The target was a DUF4325 domain-containing protein.

Target sequence: MSVINITDITHSKRAISAADGEVLFDKIKSHIDKKEKVVLDFSGIELTITAFLNSSIGKLYSLYSSDEIKEHLDIKNLPNEEISLLKLVIDRAKQRFTKEYPSDLDSIDIVNED

Starting nanobody, numbered sequentially along the chain: QVQLQESGGGLVQAGGSLRLSCVASGRSVSDYINVWFRQAPGKERKFVAAIDGGNTTYAESVKGRFTISRDNAKNTVHLQMNSLKPEDTAVYYCHSAEYLSSDDYWGKGTQVTVSS

Predicted complex (target, then binder):
Amino acid sequence: MSVINITDITHSKRAISAADGEVLFDKIKSHIDKKEKVVLDFSGIELTITAFLNSSIGKLYSLYSSDEIKEHLDIKNLPNEEISLLKLVIDRAKQRFTKEYPSDLDSIDIVNED
Amino acid sequence: QVQLQESGGGLVQAGGSLRLSCVASGRSVSDYINVWFRQAPGKERKFVAAIDGGNTTYAESVKGRFTISRDNAKNTVHLQMNSLKPEDTAVYYCHSAEYLSSDDYWGKGTQVTVSS
């Protein structure tokens, strides 16, 4: 199990850059490809926005199933107010990439991997 | 190029209501995740509410009091703020992010001041 301190990537209390998000994405991908658990530690981060969250975490859903991500990725110390934003980013990424459908689309395809 | 312009801020007594608007130009608001952030004096910006398609989400501190909505015809995102408290005093920022790209846009902010 590995821990990634987000401040080690951002060098800032603000996790707002898509470029920094891509760096984080590559590190997470390396762990998941090796079937290794990784924990993202947001200690020291005071602000995050969708640009960072989508480029780092949301993008994972283009490569991995929801179950693979849930099995290998944990997040801690995210400020309470930003948890809702992360959930929105993840829910949107699931809708786009994993064929997990909103209720208005759930009658079209068989969902095999949720 | 996307530009965002907030309006509707001002001074209001505790318990009162305000309606903030964020008018977007350049692209439809329906193409973005639209977010309100607020920045209290001496603090970092914090998430308030977001709307993405038919989905809305709220910071726990505003849930039940604030409602985010979207008017696609006017290309506008609204934040209805009810039961305002002095703790809601902040500059409120409109933010738009494209779902699958690195593009994000900020308004200049509108001041909300809630007096006791």

All structures and binding effects described here came from computation, not from experiment.

## Step 1: N55I/Y99S/D104L

In the binder's CDR3, Y99 lay against target R92, A93 and R96 and hydrogen-bonded through its backbone to target N54. Binder D104 grazed target I49, and N55 in CDR2 grazed target L88 and Q95.

Together, the swaps were predicted to be deleterious. L104 reached target A51 and I55 made no lasting contact, while S99 kept target N54 and R92 but lost A93 and R96. Losing the aromatic ring may have been the cost, though it was not isolated.

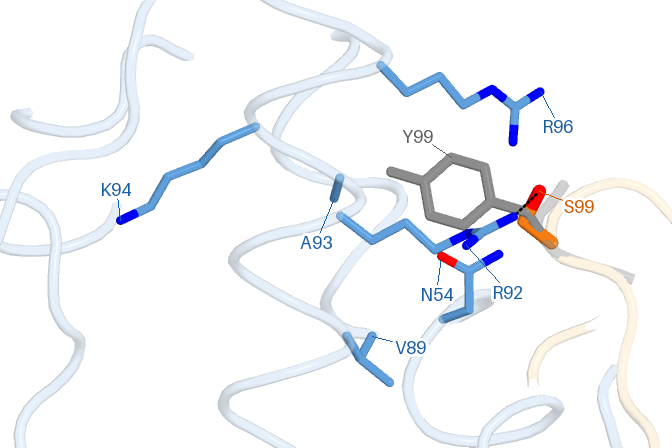
Y99S is shown near target N54, R92, A93 and R96, with the old side chain gray, the new one orange and target residues blue. Throughout, dashed lines are the polar contacts of just the one model drawn; the text counts only contacts that most of the models share.

## Step 2: A50L/D52F/A97G

In the starting design's CDR2, D52 formed a salt bridge with target R92 and touched L88, while A50 brushed target L85 and L88. A97 in CDR3 just reached target T50.

This variant was predicted to bind much more weakly. It could not be placed reliably on the target, so crowding and loss of the salt bridge were only possible explanations.

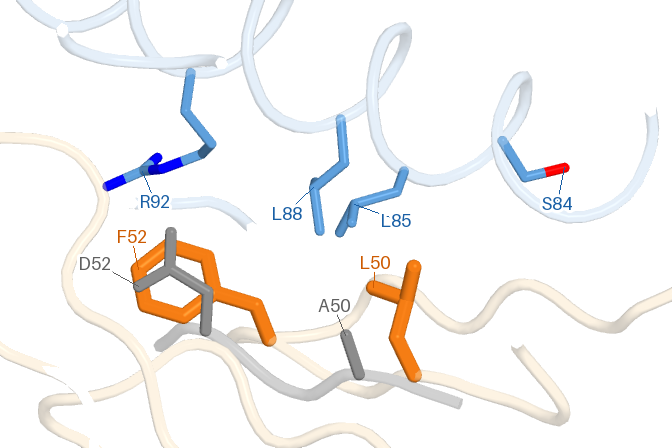
D52F and A50L are shown with target S84, L85, L88 and R92.

## Step 3: L100N

The binder's L100, in CDR3, rested against target R96 and F97.

The swap was predicted to be beneficial, and the variant became the current lead. N100 hydrogen-bonded to target R96, suggesting that a polar partner suited this arginine better than a hydrocarbon did.

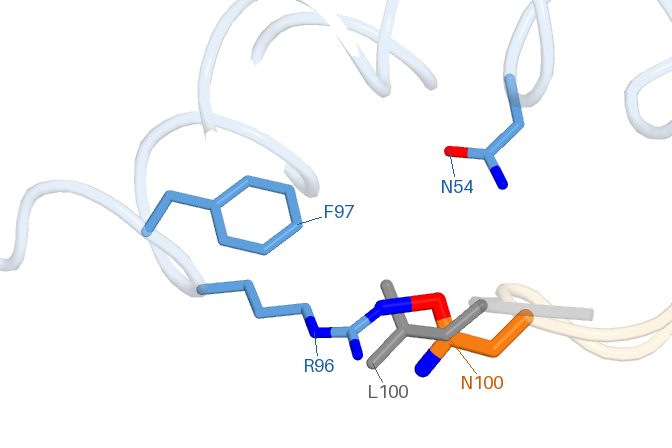
L100N is shown with target N54, R96 and F97.

## Step 4: N100F

Phenylalanine replaced the asparagine that bonded to target R96.

Weaker binding was predicted, so N100 stayed. F100 touched target G58, K59 and F97, but the R96 bond disappeared, as did binder Y99's backbone bond to target N54. The new packing apparently did not repay those losses.

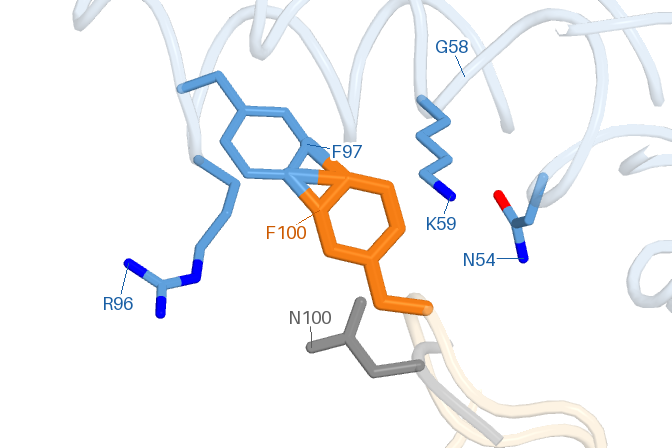
N100F is shown with target G58, K59, R96 and F97.

## Step 5: Y99F/N100E/D104Y

Before these CDR3 swaps, Y99 contacted target N54, R92 and A93, N100 bonded to target R96, and D104 skimmed target I49.

The combination was predicted to bind more tightly, and all three swaps were carried forward. F99 lay against target N54, V89 and R92, E100 formed a salt bridge with target R96, and Y104 covered target I49 and A51. Charge pairing and nonpolar packing could both have contributed, but no swap could be credited alone.

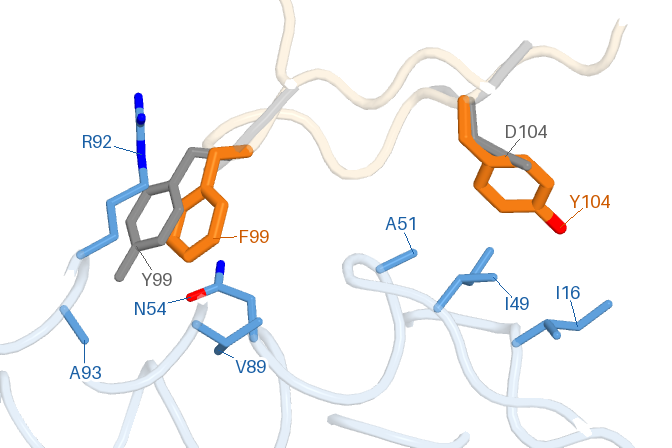
Y99F and D104Y are shown with target I49, A51, N54, V89 and R92.

## Step 6: A97S

The binder's small A97 made only glancing contact with target T50.

Serine was predicted to be deleterious and was dropped. It gained a hydrogen bond to T50, so the contacts did not explain the result.

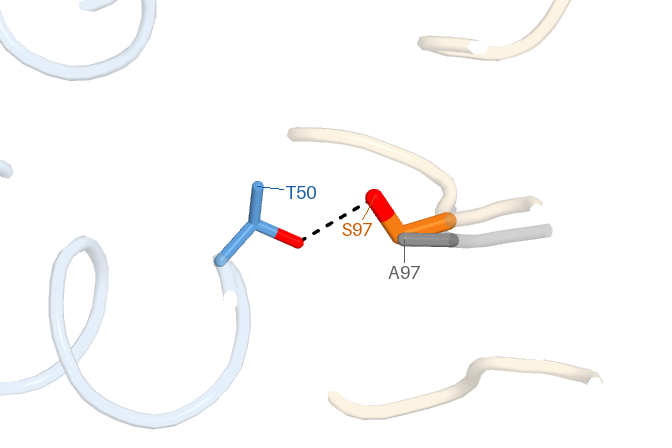
A97S is shown beside target T50.

## Step 7: F99I

The current lead's F99 sat against target N54, V89 and R92.

With isoleucine, the nanobody was predicted to bind far more weakly. I99 kept the same partners, although binder R45 lost touch with target L47. A smaller, branched side chain may have filled the site less well than a flat ring.

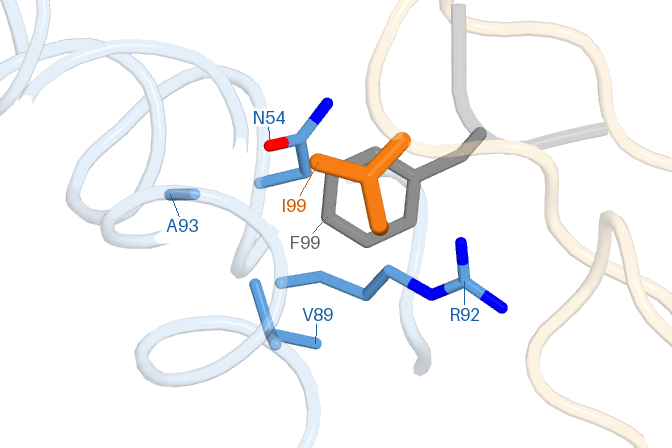
F99I is shown with target N54, V89, R92 and A93.

## Step 8: A97E

Glutamate replaced the CDR3 alanine at the edge of target T50.

The swap was predicted to be neutral and was not kept. E97 hydrogen-bonded to target T50 and A51, but losses nearby may have cancelled the gain. Binder F99 lost its bond to target N54 and its contact with V89, and E100 no longer packed against target R96.

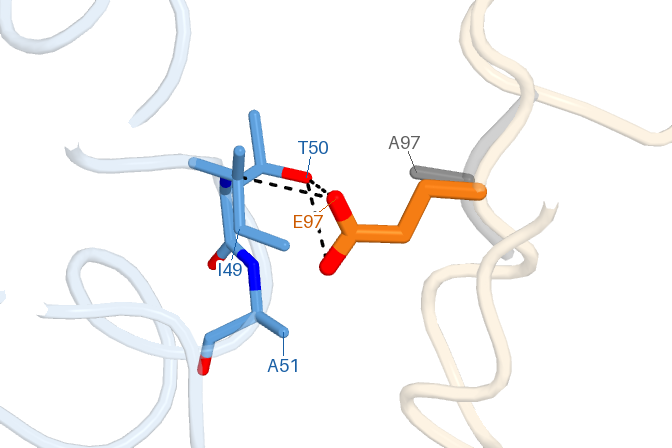
A97E is shown with target I49, T50 and A51.

## Step 9: E100V

The binder's E100 lay along target R96 and paired with its charge.

Valine was predicted to be strongly deleterious. It still touched R96 but could not form the salt bridge, a likely cause. Binder H95 and Y104 also lost contact with target I49.

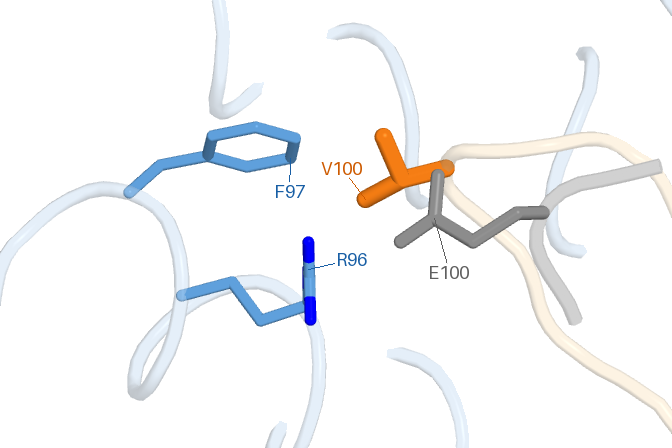
E100V is shown with target R96 and F97.

## Step 10: Y104L

Y104 in CDR3 covered the target's nonpolar I49 and A51.

The leucine variant was predicted to bind more weakly. L104 touched both residues, but binder H95 came away from I49. The broader tyrosine ring perhaps supported this patch better.

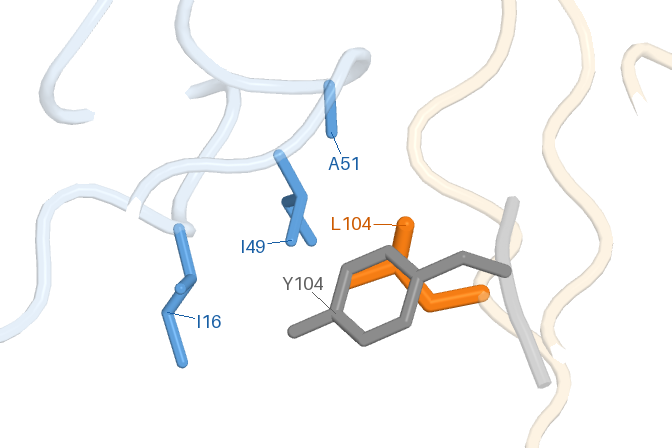
Y104L is shown with target I16, I49 and A51.

## Step 11: Y58H

Y58 in CDR2 hydrogen-bonded through its backbone to target S84.

Predicted binding was essentially unchanged, and Y58 stayed. H58 made the same bond, which presumably depended little on the side chain.

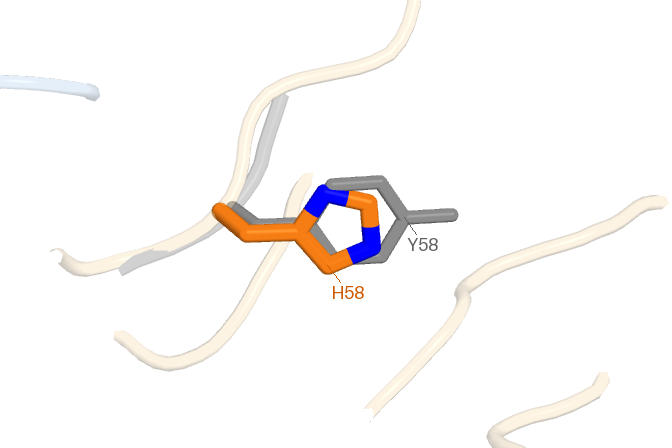
Y58H is shown with no target residue near enough to draw.

## Step 12: F99W

Binder F99 touched target N54, V89 and R92, with a backbone hydrogen bond to N54.

Tryptophan was predicted to be beneficial and joined the current lead. W99 lost the backbone bond but kept all three neighbours and added target T50 and L88, while binder I33 regained contact with T50. The larger ring system probably spanned the site more fully.

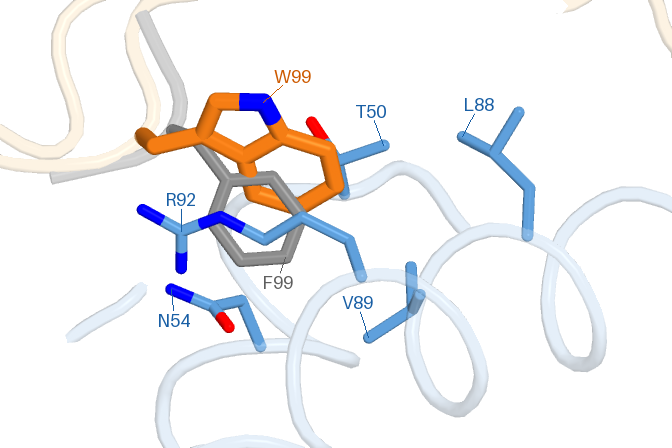
F99W is shown with target T50, N54, L88, V89 and R92.

## Step 13: W99D

Aspartate replaced the tryptophan that reached across target T50, N54, L88, V89 and R92.

The prediction was weaker binding. D99 formed salt bridges with target R92 and R96 but packed only against R92. Charge pairing here seemed unable to replace broad contact.

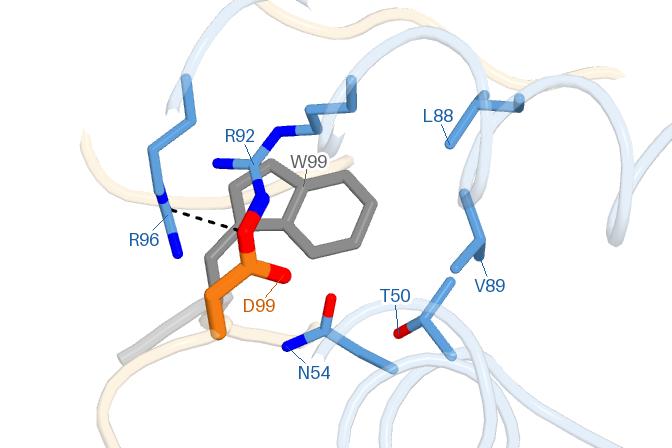
W99D is shown with target T50, L88, V89, R92 and R96.

## Step 14: E100F

In the current lead, E100 formed salt bridges with both target R92 and R96.

This swap was predicted to be deleterious. F100 leaned on R96 but paired with neither charge, consistent with a preference for polar side chains here.

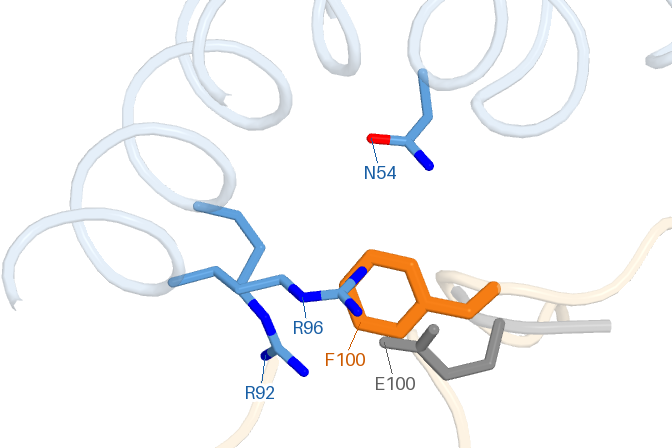
E100F is shown with target N54, R92 and R96.

## Step 15: Y32L/W99Y/E100F

Y32 in CDR1 had no persistent target contact, W99 filled the site around target V89, and E100 paired with target R92 and R96.

Much weaker binding was predicted. L32 also lacked a steady partner, Y99 touched only target R92, and F100 only target R96. Reduced packing and lost salt bridges probably added up, though a role for Y32L could not be excluded.

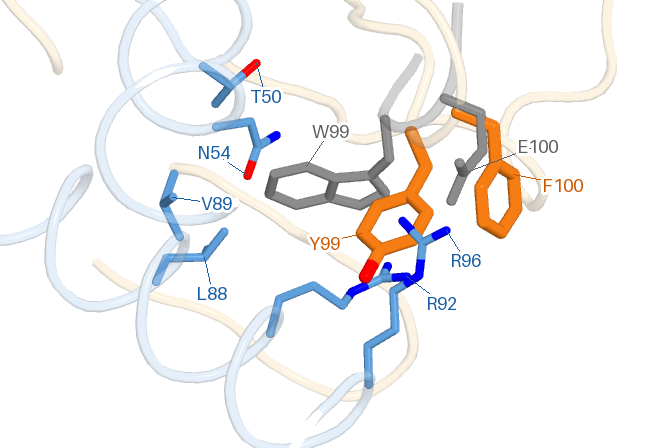
W99Y and E100F are shown with target L88, V89, R92 and R96.

## Step 16: W99Y

Here only binder W99 changed, with its contacts to target T50, N54, L88, V89 and R92.

Tyrosine was predicted to be deleterious. It hydrogen-bonded to target N54 and A93 and touched R92 and R96, but left T50, L88 and V89. Covering those residues appeared to matter more than the added bonds.

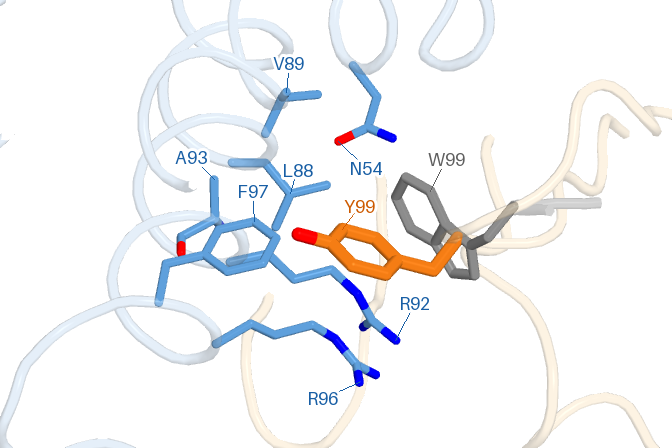
W99Y is shown with target N54, L88, V89, R92 and A93.

## Step 17: T57S/W99Y/E100F

T57 in CDR2 rested on target S84, while W99 and E100 both engaged target R92 and its surroundings.

The trio was predicted to be strongly deleterious. S57 added a hydrogen bond to the S84 backbone, Y99 touched target N54 and R92, and F100 met target A93, R96 and F97. Each CDR3 swap had been unfavorable alone, so they likely drove the decline.

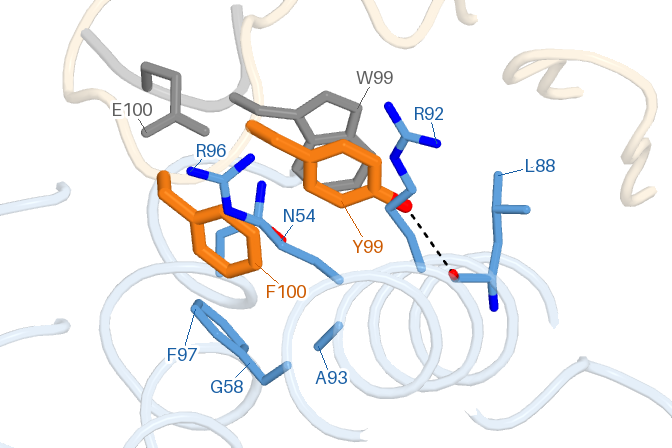
W99Y and E100F are shown with target N54, R92, A93, R96 and F97.

## Step 18: D52V/W99D/S102Y

Binder D52 now only brushed target L88 and R92, both of which W99 lay against. S102 in CDR3 grazed target A18 and A51.

This variant was predicted to bind far more weakly. No trustworthy bound arrangement emerged, so contacts offered no explanation, although W99D had already been unfavorable alone.

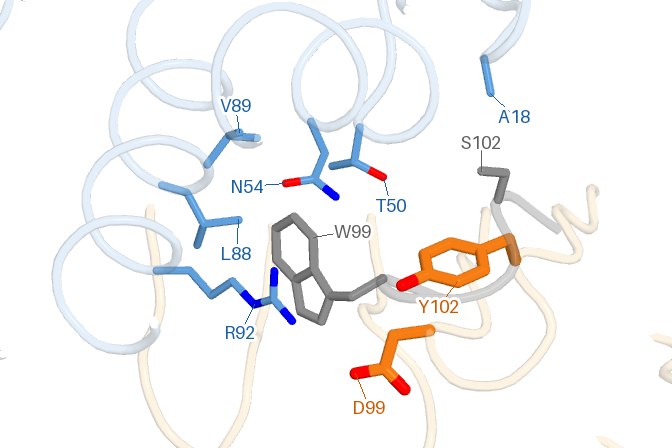
W99D and S102Y are overlaid on the current lead's pose, near target A18, T50, N54 and R92.

## Step 19: T57W/S102I/Y104F

Binder T57 touched target S84, S102 lightly met target A18 and A51, and Y104 covered target I49 and A51.

The set was predicted to be highly deleterious. W57 reached target L88, I102 met target A18, and F104 kept the tyrosine's partners. However, binder F47 lost target S84 and W99 lost target T50, so the added bulk may have disturbed the existing fit. No single swap could be blamed.

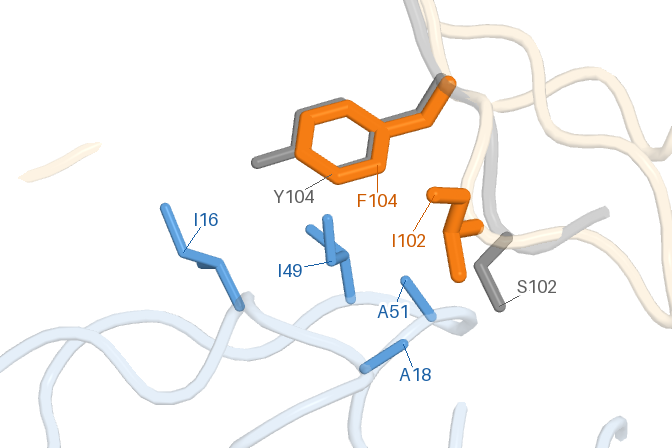
Y104F and S102I are shown with target I16, A18, I49 and A51.

## The resulting design

The best design came from step 12. It carried Y99W/L100E/D104Y relative to the start and was predicted to bind much more tightly.

Final sequence: QVQLQESGGGLVQAGGSLRLSCVASGRSVSDYINVWFRQAPGKERKFVAAIDGGNTTYAESVKGRFTISRDNAKNTVHLQMNSLKPEDTAVYYCHSAEWESSDYYWGKGTQVTVSS

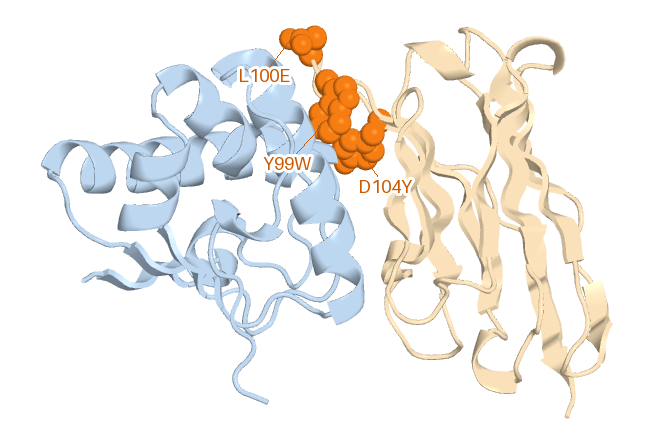
The final complex is shown with the target pale blue, the binder pale orange and the side chains that differ from the start as orange spheres.

The predictions favored three features in CDR3. Position 99 did best with tryptophan, broad enough to span target T50, N54, L88, V89 and R92. Position 100 preferred a polar side chain, with glutamate pairing with target R92 and R96. At 104, tyrosine over target I49 and A51 did better than leucine.

The framework supplied much of the remaining interface, although these positions were never varied. Binder F37 and W106 lay against target I49, E44 formed a salt bridge with target R14, and F47 rested on the target helix at E81, S84 and L85.

The predictions argued against shrinking position 99, placing hydrophobic residues at 100, and the combinations that added bulk to CDR2. Extra hydrogen bonds from position 97 brought no gain. Overall, they favored broad aromatic packing beside an acidic partner for the target's arginines.